# Side-chain changes in a minibinder against UBX domain-containing protein 7

This site on UBX domain-containing protein 7 posed a mixed chemical problem: covering exposed leucines and phenylalanines while accommodating the charged and polar groups beside them. The starting design, a 69-residue minibinder, faced it with its second and third helices.

Target sequence: GSSGSSGIDKKLTTLADLFRPPIDLMHKGSFETAKECGQMQNKWLMINIQNVQDFACQCLNRDVWSNEAVKNIIREHFIFWQVYHDSEEGQRYIQFYKLGDFPYVSILDPRTGQKLVEWHQLDVSSFLDQVTGFLGEHGQLDGLSSSSGPSSG

Starting binder: NKVKRMQKEILKLIKELRKKARKLKNKDIQEMSLDALDAFEGAVNEGQDVEKILEVTMDKKDFIEMELQ

Here is the predicted structure of the unmutated complex.
Amino acid sequence: GSSGSSGIDKKLTTLADLFRPPIDLMHKGSFETAKECGQMQNKWLMINIQNVQDFACQCLNRDVWSNEAVKNIIREHFIFWQVYHDSEEGQRYIQFYKLGDFPYVSILDPRTGQKLVEWHQLDVSSFLDQVTGFLGEHGQLDGLSSSSGPSSG
Amino acid sequence: NKVKRMQKEILKLIKELRKKARKLKNKDIQEMSLDALDAFEGAVNEGQDVEKILEVTMDKKDFIEMELQ
């Protein structure tokens, strides 16, 4: 009821969040402006190429992108750029990076466009583990080349 | 067998949900719902995990029925 602060609206918003991208995380612009923002904010780029007809992509929306811990780590450390696979920008990305499989999540260096990781299977636990591992290995963008060390090329 | 019976039941549920989704007044929500139901049906036809598909489909069912209210 009303004690749920517009309970119907809250429940409807929660259910809708399960099936759409997290608009408040998304960079609102082109791939090029996302790179510029990453450089200005010293944040890596996280790329999600969405195929709405792929069940695993739907599961990422429902299980991963809707999770508050996932949202918080993305908000803190990344510029999140998401486009549909059949959009013009999506197709350009797919052709340039030669994407072959969905789901597709990658982390890029915003200064060079270099792809540093590529993931195709994620749940909340593995997302948090992999991203935390990435950040431990690569550090923050402003010190990235000197902080990572040459231990793995 | 039991997996094939579950697959048929999920497909029946998806069919019913498509009919409900087409009654949704908001065209953006209608299109998103129908796209999601197409993805769920594809997952069933590909033989993906029926328990996961059912779970996701039931969440979509709750959303569609709430929106129809």

All structures and outcomes here came from prediction, not measurement, and real binding may differ. Each mutant carried two changes to the binder and was compared with the template, the best design up to that point.

## Alanine 36 to valine, glutamate 55 to glutamine

In helix 2, Ala36 grazed the target's Gln58; in helix 3, Glu55 formed a salt bridge with its Arg62. The predicted interface was far less stable after these changes. No reliable binding arrangement emerged, so crowding at 36 and the lost charge at 55 remained possible but untested explanations.

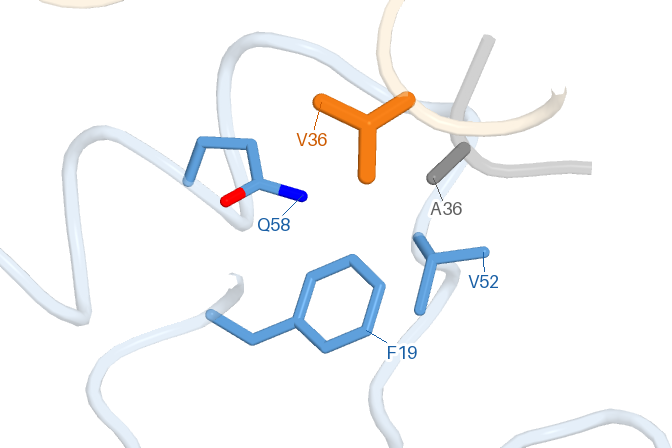
Alanine 36 to valine near target Phe19, Val52 and Gln58, with the old side chain gray, the new one orange and target residues blue. The close-ups each come from a single predicted structure, whose polar contacts are dashed; a bond that most other predictions lack is treated as absent in the text.

## Aspartate 35 to asparagine, lysine 60 to methionine

Asp35, in helix 2, rested against the target's Val52, and Lys60, in helix 3, against its Phe19. The changes were predicted to improve binding, and this mutant became the template. Both new residues kept those partners. Removing charges beside nonpolar groups may have made burial less costly, though neither change was tested alone.

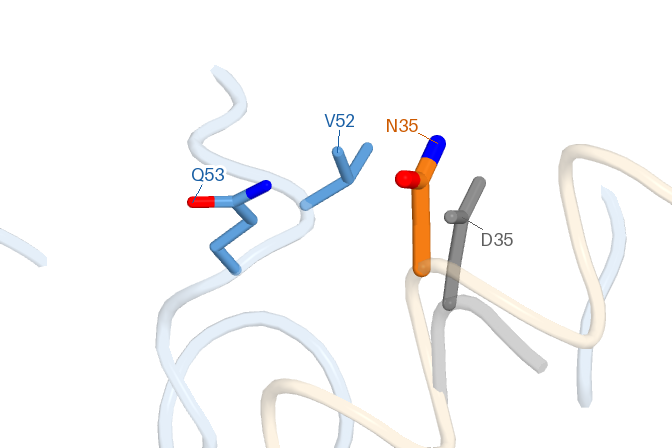
Aspartate 35 to asparagine, with target Val52 and Gln53.

## Phenylalanine 40 to tryptophan, lysine 52 to methionine

Phe40, in helix 2, met the target's Phe55 and Gln58. Lys52, in helix 3, touched target Phe55 and formed a salt bridge with Asp63, close to the like-charged Arg62. Next to the template, the mutant was expected to bind far worse. Its placement was uncertain; the larger ring or the missing positive charge could have been responsible.

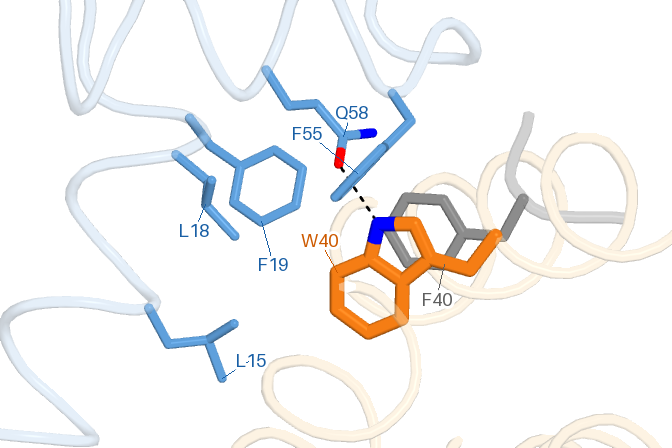
Phenylalanine 40 to tryptophan among target Leu15, Leu18, Phe19, Phe55 and Gln58.

## Methionine 32 to phenylalanine, phenylalanine 40 to tryptophan

Met32, in helix 2, lay against the target's Phe19 and Arg20, and Phe40 against its Phe55 and Gln58. Computed affinity fell far below the template's. The binder shifted: Phe32 reached target Leu12, Leu15 and Ala16, and Trp40 hydrogen-bonded to target Gln58, but binder Asn35 and Ala43 lost their partners. The larger rings seemed to gain contacts at the expense of the original fit.

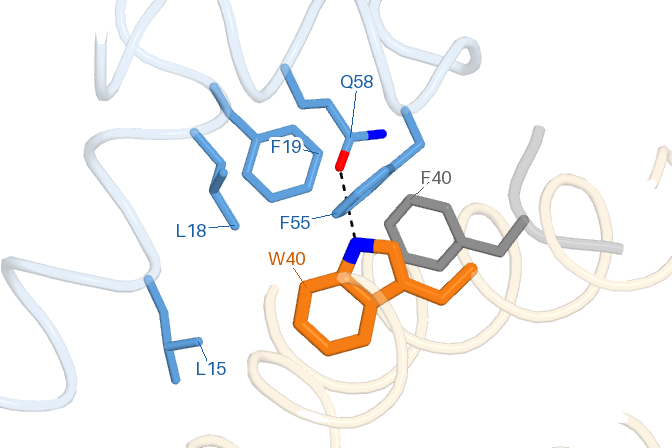
Phenylalanine 40 to tryptophan, with target Leu15, Phe19, Phe55 and Gln58.

## Phenylalanine 40 to lysine, methionine 66 to leucine

Phe40 covered the target's Phe55 and Gln58, while Met66, near the end of helix 3, touched its Leu12. The prediction marked this as a far weaker binder, with no dependable placement. A charged, flexible lysine was plausibly a poor substitute for a ring on a hydrophobic patch.

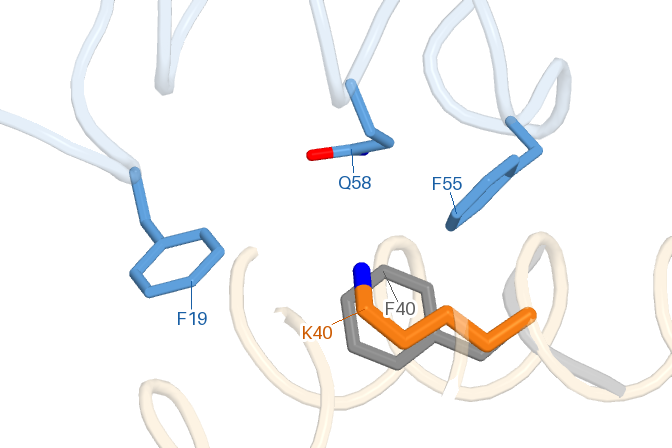
Phenylalanine 40 to lysine, overlaid on the template's pose, with target Phe19, Phe55 and Gln58.

## Glutamate 55 to valine, aspartate 62 to glutamate

Glu55 paired with the target's Arg62, and the binder's Asp62, in helix 3, only brushed target Leu15. The modelled interface was about as stable as before, and the template was retained. Val55 hardly reached the arginine, but the longer Glu62 leaned on target Leu15 and formed a salt bridge with Lys11. One ion pair may have compensated for the other.

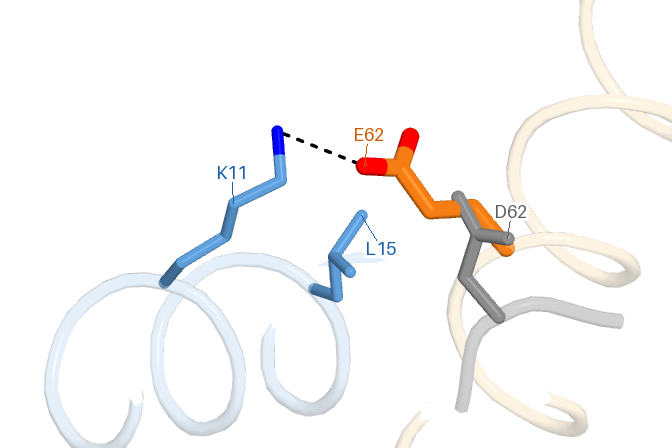
Aspartate 62 to glutamate, with target Lys11 and Leu15.

## Alanine 39 to valine, lysine 52 to leucine

Ala39, in helix 2, sat against the target's loop residue Gln53; Lys52 touched its Phe55 and paired with its Asp63. These changes made predicted binding much weaker. The complex could not be modelled with confidence. Leucine could not preserve the salt bridge, and a branched valine may have crowded the loop.

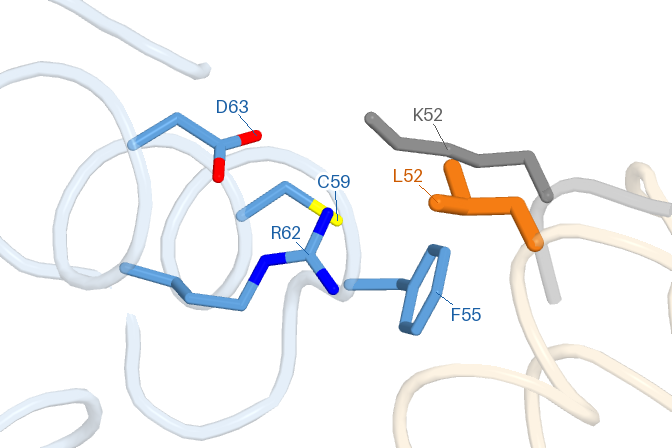
Lysine 52 to leucine, with target Phe55, Cys59, Arg62 and Asp63.

## Alanine 39 to leucine, phenylalanine 63 to valine

Ala39 adjoined the target's Gln53, and Phe63, in helix 3, covered its Ala16 and Phe19. Against the template, the mutant bound far worse in the prediction. Leu39 additionally reached target Phe55 and Gln58, but Val63 held no lasting contact, and the binder moved, separating its Met60 from target Phe19. Adding bulk at one end while removing it at the other may have unseated the helices.

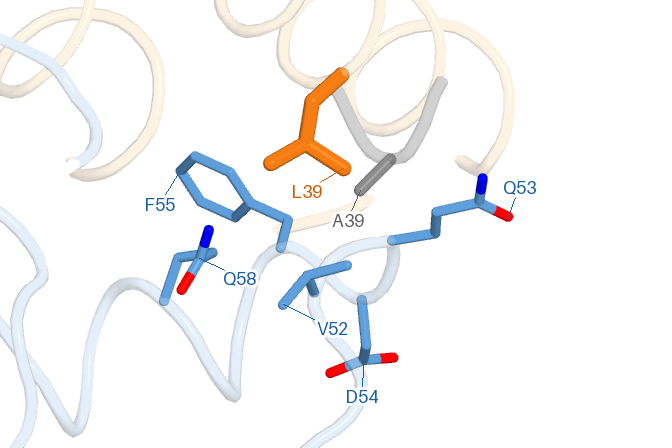
Alanine 39 to leucine, with target Val52, Gln53, Asp54, Phe55 and Gln58.

## Alanine 39 to tryptophan, aspartate 59 to isoleucine

Ala39 touched the target's Gln53. Asp59, in helix 3, lay against target Leu15, Leu18 and Phe19 and formed a salt bridge with Arg62. Expected affinity was far lower than the template's, and no trustworthy arrangement was found. Tryptophan may have been too large beside the loop, and isoleucine, although suited to the nonpolar neighbours, offered the arginine no charge.

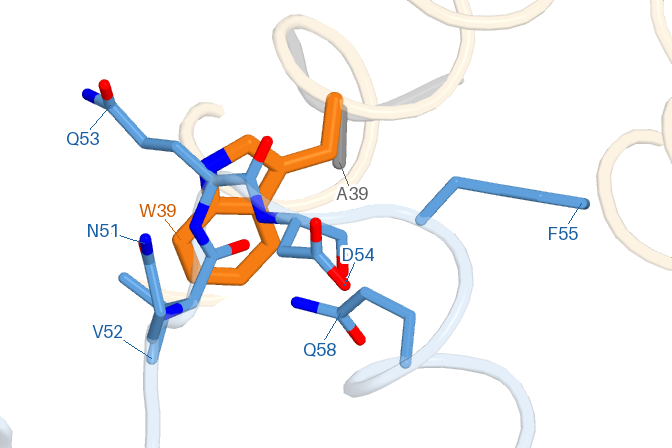
Alanine 39 to tryptophan, overlaid on the template's pose, with target Val52, Gln53, Asp54 and Phe55.

## Alanine 39 to lysine, valine 56 to isoleucine

Ala39 bordered the target's Gln53, while Val56, in helix 3, nestled among its Phe19, Phe55 and Arg62. This was probably a much poorer binder, according to the prediction, and its position was unresolved. Every larger residue at 39 had accompanied a large loss, suggesting limited room, although each came with a second change.

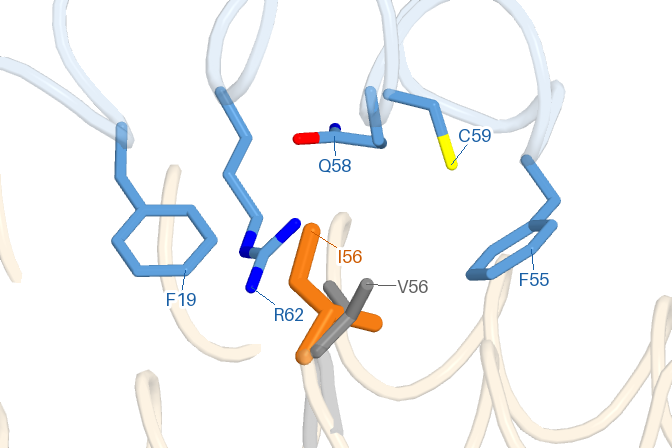
Valine 56 to isoleucine, overlaid on the template's pose, with target Phe19, Phe55 and Arg62.

## Methionine 32 to phenylalanine, alanine 36 to isoleucine

Met32 contacted the target's Phe19 and Arg20, and Ala36 skimmed its Gln58. The computed interface became far less stable. Phe32 kept both partners and Ile36 engaged target Phe19 and Gln58, while binder Asn35 left target Val52. These contacts did little to explain so large a loss, though extra bulk may have propped helix 2 away.

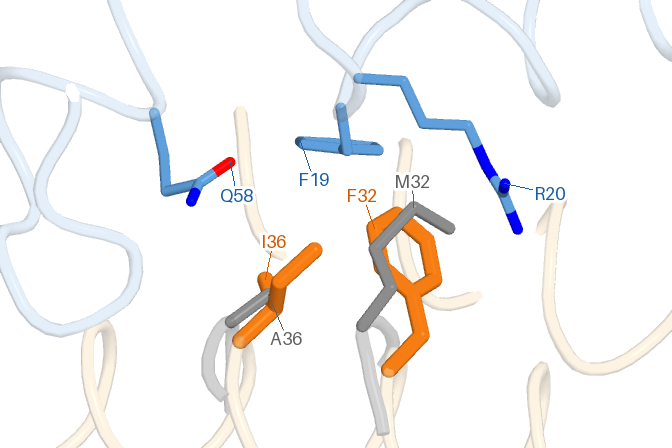
Methionine 32 to phenylalanine and alanine 36 to isoleucine, with target Phe19, Arg20 and Gln58.

## Lysine 4 to glutamate, methionine 66 to leucine

Lys4, in helix 1, had no persistent contact with the target, and Met66 touched its Leu12. The changes strengthened predicted binding, and the mutant became the new template. Glu4 also made no steady contact and Leu66 still met target Leu12, so the contacts left the gain unexplained. Leucine's acceptance here did suggest that Lys40 had driven the loss when those two were paired.

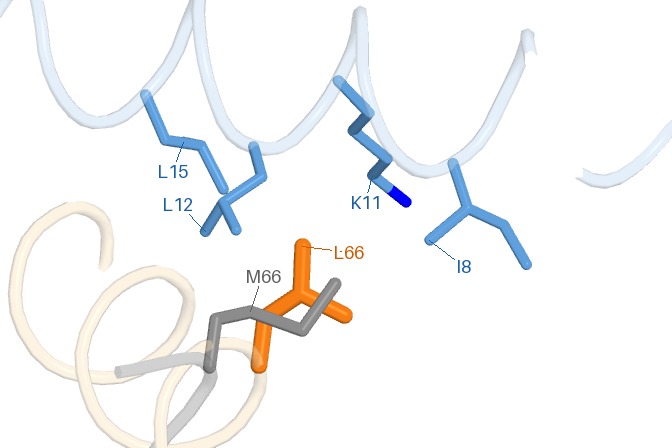
Methionine 66 to leucine, with target Ile8, Lys11, Leu12 and Leu15.

## Asparagine 35 to tryptophan, glutamate 55 to asparagine

In this template, Asn35 touched the target's Val52 and hydrogen-bonded to its Gln53, while Glu55 paired with its Arg62. By comparison, the mutant was predicted to bind far worse. Trp35 kept only the valine contact, and Asn55 offered the arginine a neutral hydrogen bond. Two polar links were thus lost or weakened, apparently without compensation.

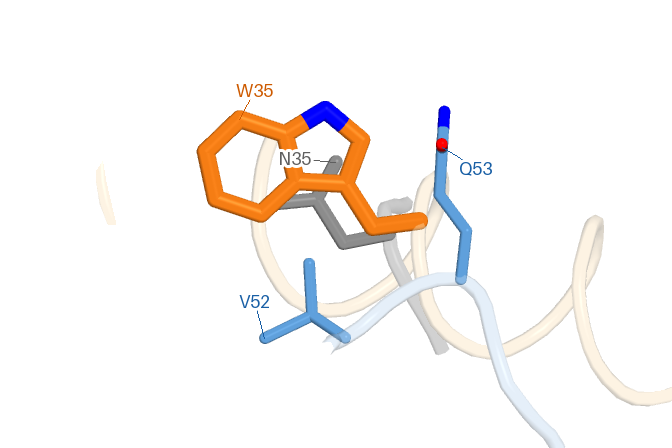
Asparagine 35 to tryptophan, with target Val52 and Gln53.

## Phenylalanine 40 to leucine, aspartate 59 to glutamate

Phe40 spanned the target's Phe19, Phe55 and Gln58; Asp59 touched its Leu18 and Phe19 and paired with its Arg62. Modelled affinity dropped far below the template's, with no credible placement. Both changes preserved general chemical character, which suggested that exact shape or reach mattered at one or both positions.

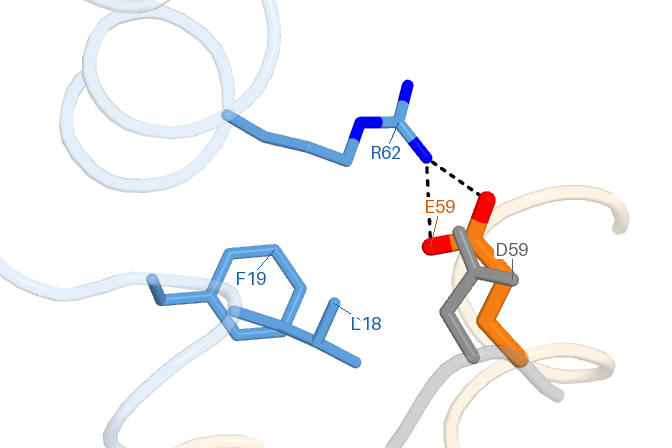
Aspartate 59 to glutamate, with target Leu18, Phe19 and Arg62.

## Aspartate 59 to tyrosine, leucine 66 to glycine

Asp59 sat between the target's Leu18, Phe19 and Arg62, and Leu66 covered its Leu12. The prediction indicated a far worse binder, whose arrangement remained uncertain. Tyrosine replaced a compact acid with a bulky neutral ring, while glycine removed a nonpolar side chain and may have loosened the helix end.

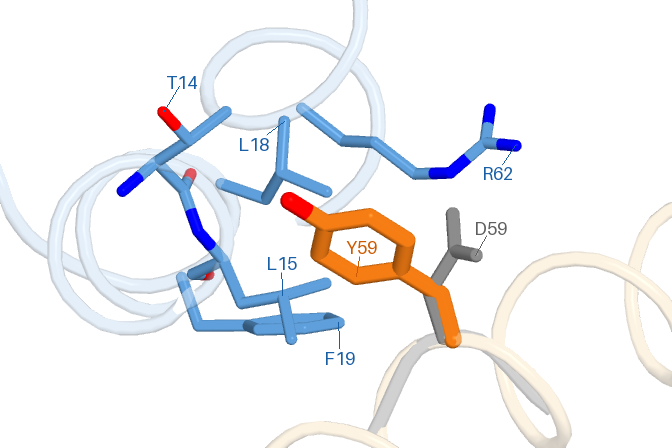
Aspartate 59 to tyrosine, overlaid on the template's pose, with target Leu15, Leu18, Phe19 and Arg62.

## Glutamate 55 to tyrosine, aspartate 62 to alanine

Glu55 formed its salt bridge with the target's Arg62, and binder Asp62 rested on target Leu15. The predicted interface was much less stable afterwards. Tyr55 lay against the arginine without an ion pair, Ala62 lost steady contact, and binder Lys52 no longer paired with target Asp63. Unlike the Val55 mutant, this one gained no new salt bridge, which may explain the difference.

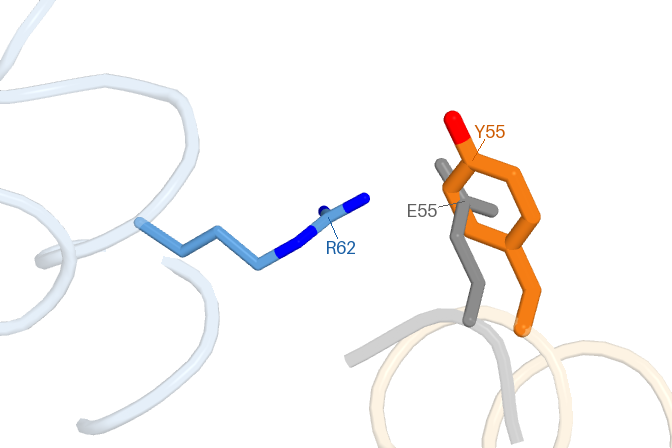
Glutamate 55 to tyrosine, with target Arg62.

## Phenylalanine 63 to tyrosine, leucine 66 to isoleucine

Phe63 covered the target's Leu12, Leu15 and Ala16, and Leu66 also touched its Leu12. These changes weakened predicted binding, and the template was retained. The binder shifted, bringing Tyr63 against target Thr13, Thr14, Leu15 and Leu18 and leaving Ile66 without a stable partner. The added hydroxyl may have suited the nonpolar patch poorly, or isoleucine's branching may have spoiled the fit.

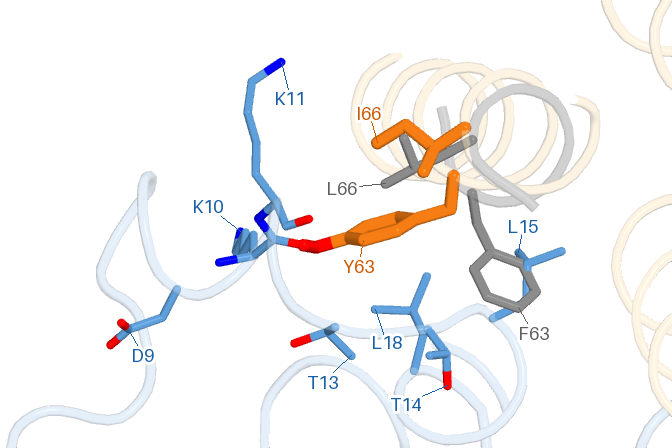
Phenylalanine 63 to tyrosine and leucine 66 to isoleucine, with target Thr13, Thr14, Leu15 and Leu18.

## The final design and what the site favored

The best design carried lysine 4 to glutamate, aspartate 35 to asparagine, lysine 60 to methionine and methionine 66 to leucine. It was predicted to bind far better than the start, with a confidently modelled interface.

Final binder: NKVERMQKEILKLIKELRKKARKLKNKDIQEMSLNALDAFEGAVNEGQDVEKILEVTMDMKDFIELELQ

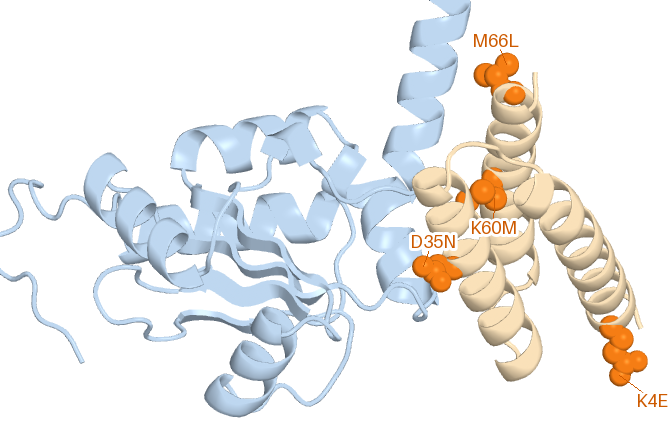
The final complex, with the target pale blue, the binder pale orange and side chains differing from the start as orange spheres.

The predictions favored a close-fitting nonpolar core, though paired changes left individual contributions uncertain. Binder Phe40 and Val56 spanned the target's Phe19 and Phe55, with Met32 and Met60 joining them at the former, and Ala43 and Ile53 at the latter. Binder Phe63 and Leu66 covered the target helix around Leu12.

At the rim, the predictions favored a neutral amide at binder position 35, beside target Val52 and Gln53, and complementary charges: binder Lys52 for target Asp63, and binder Asp59 and Glu55 for target Arg62. Losing Glu55 was tolerated only when binder Glu62 reached target Lys11.

They argued against enlarging binder positions 32, 36 or 39, replacing either phenylalanine at 40 or 63, or exchanging Lys52 or Asp59 for hydrophobic residues. Added bulk often made new contacts without improving predicted binding.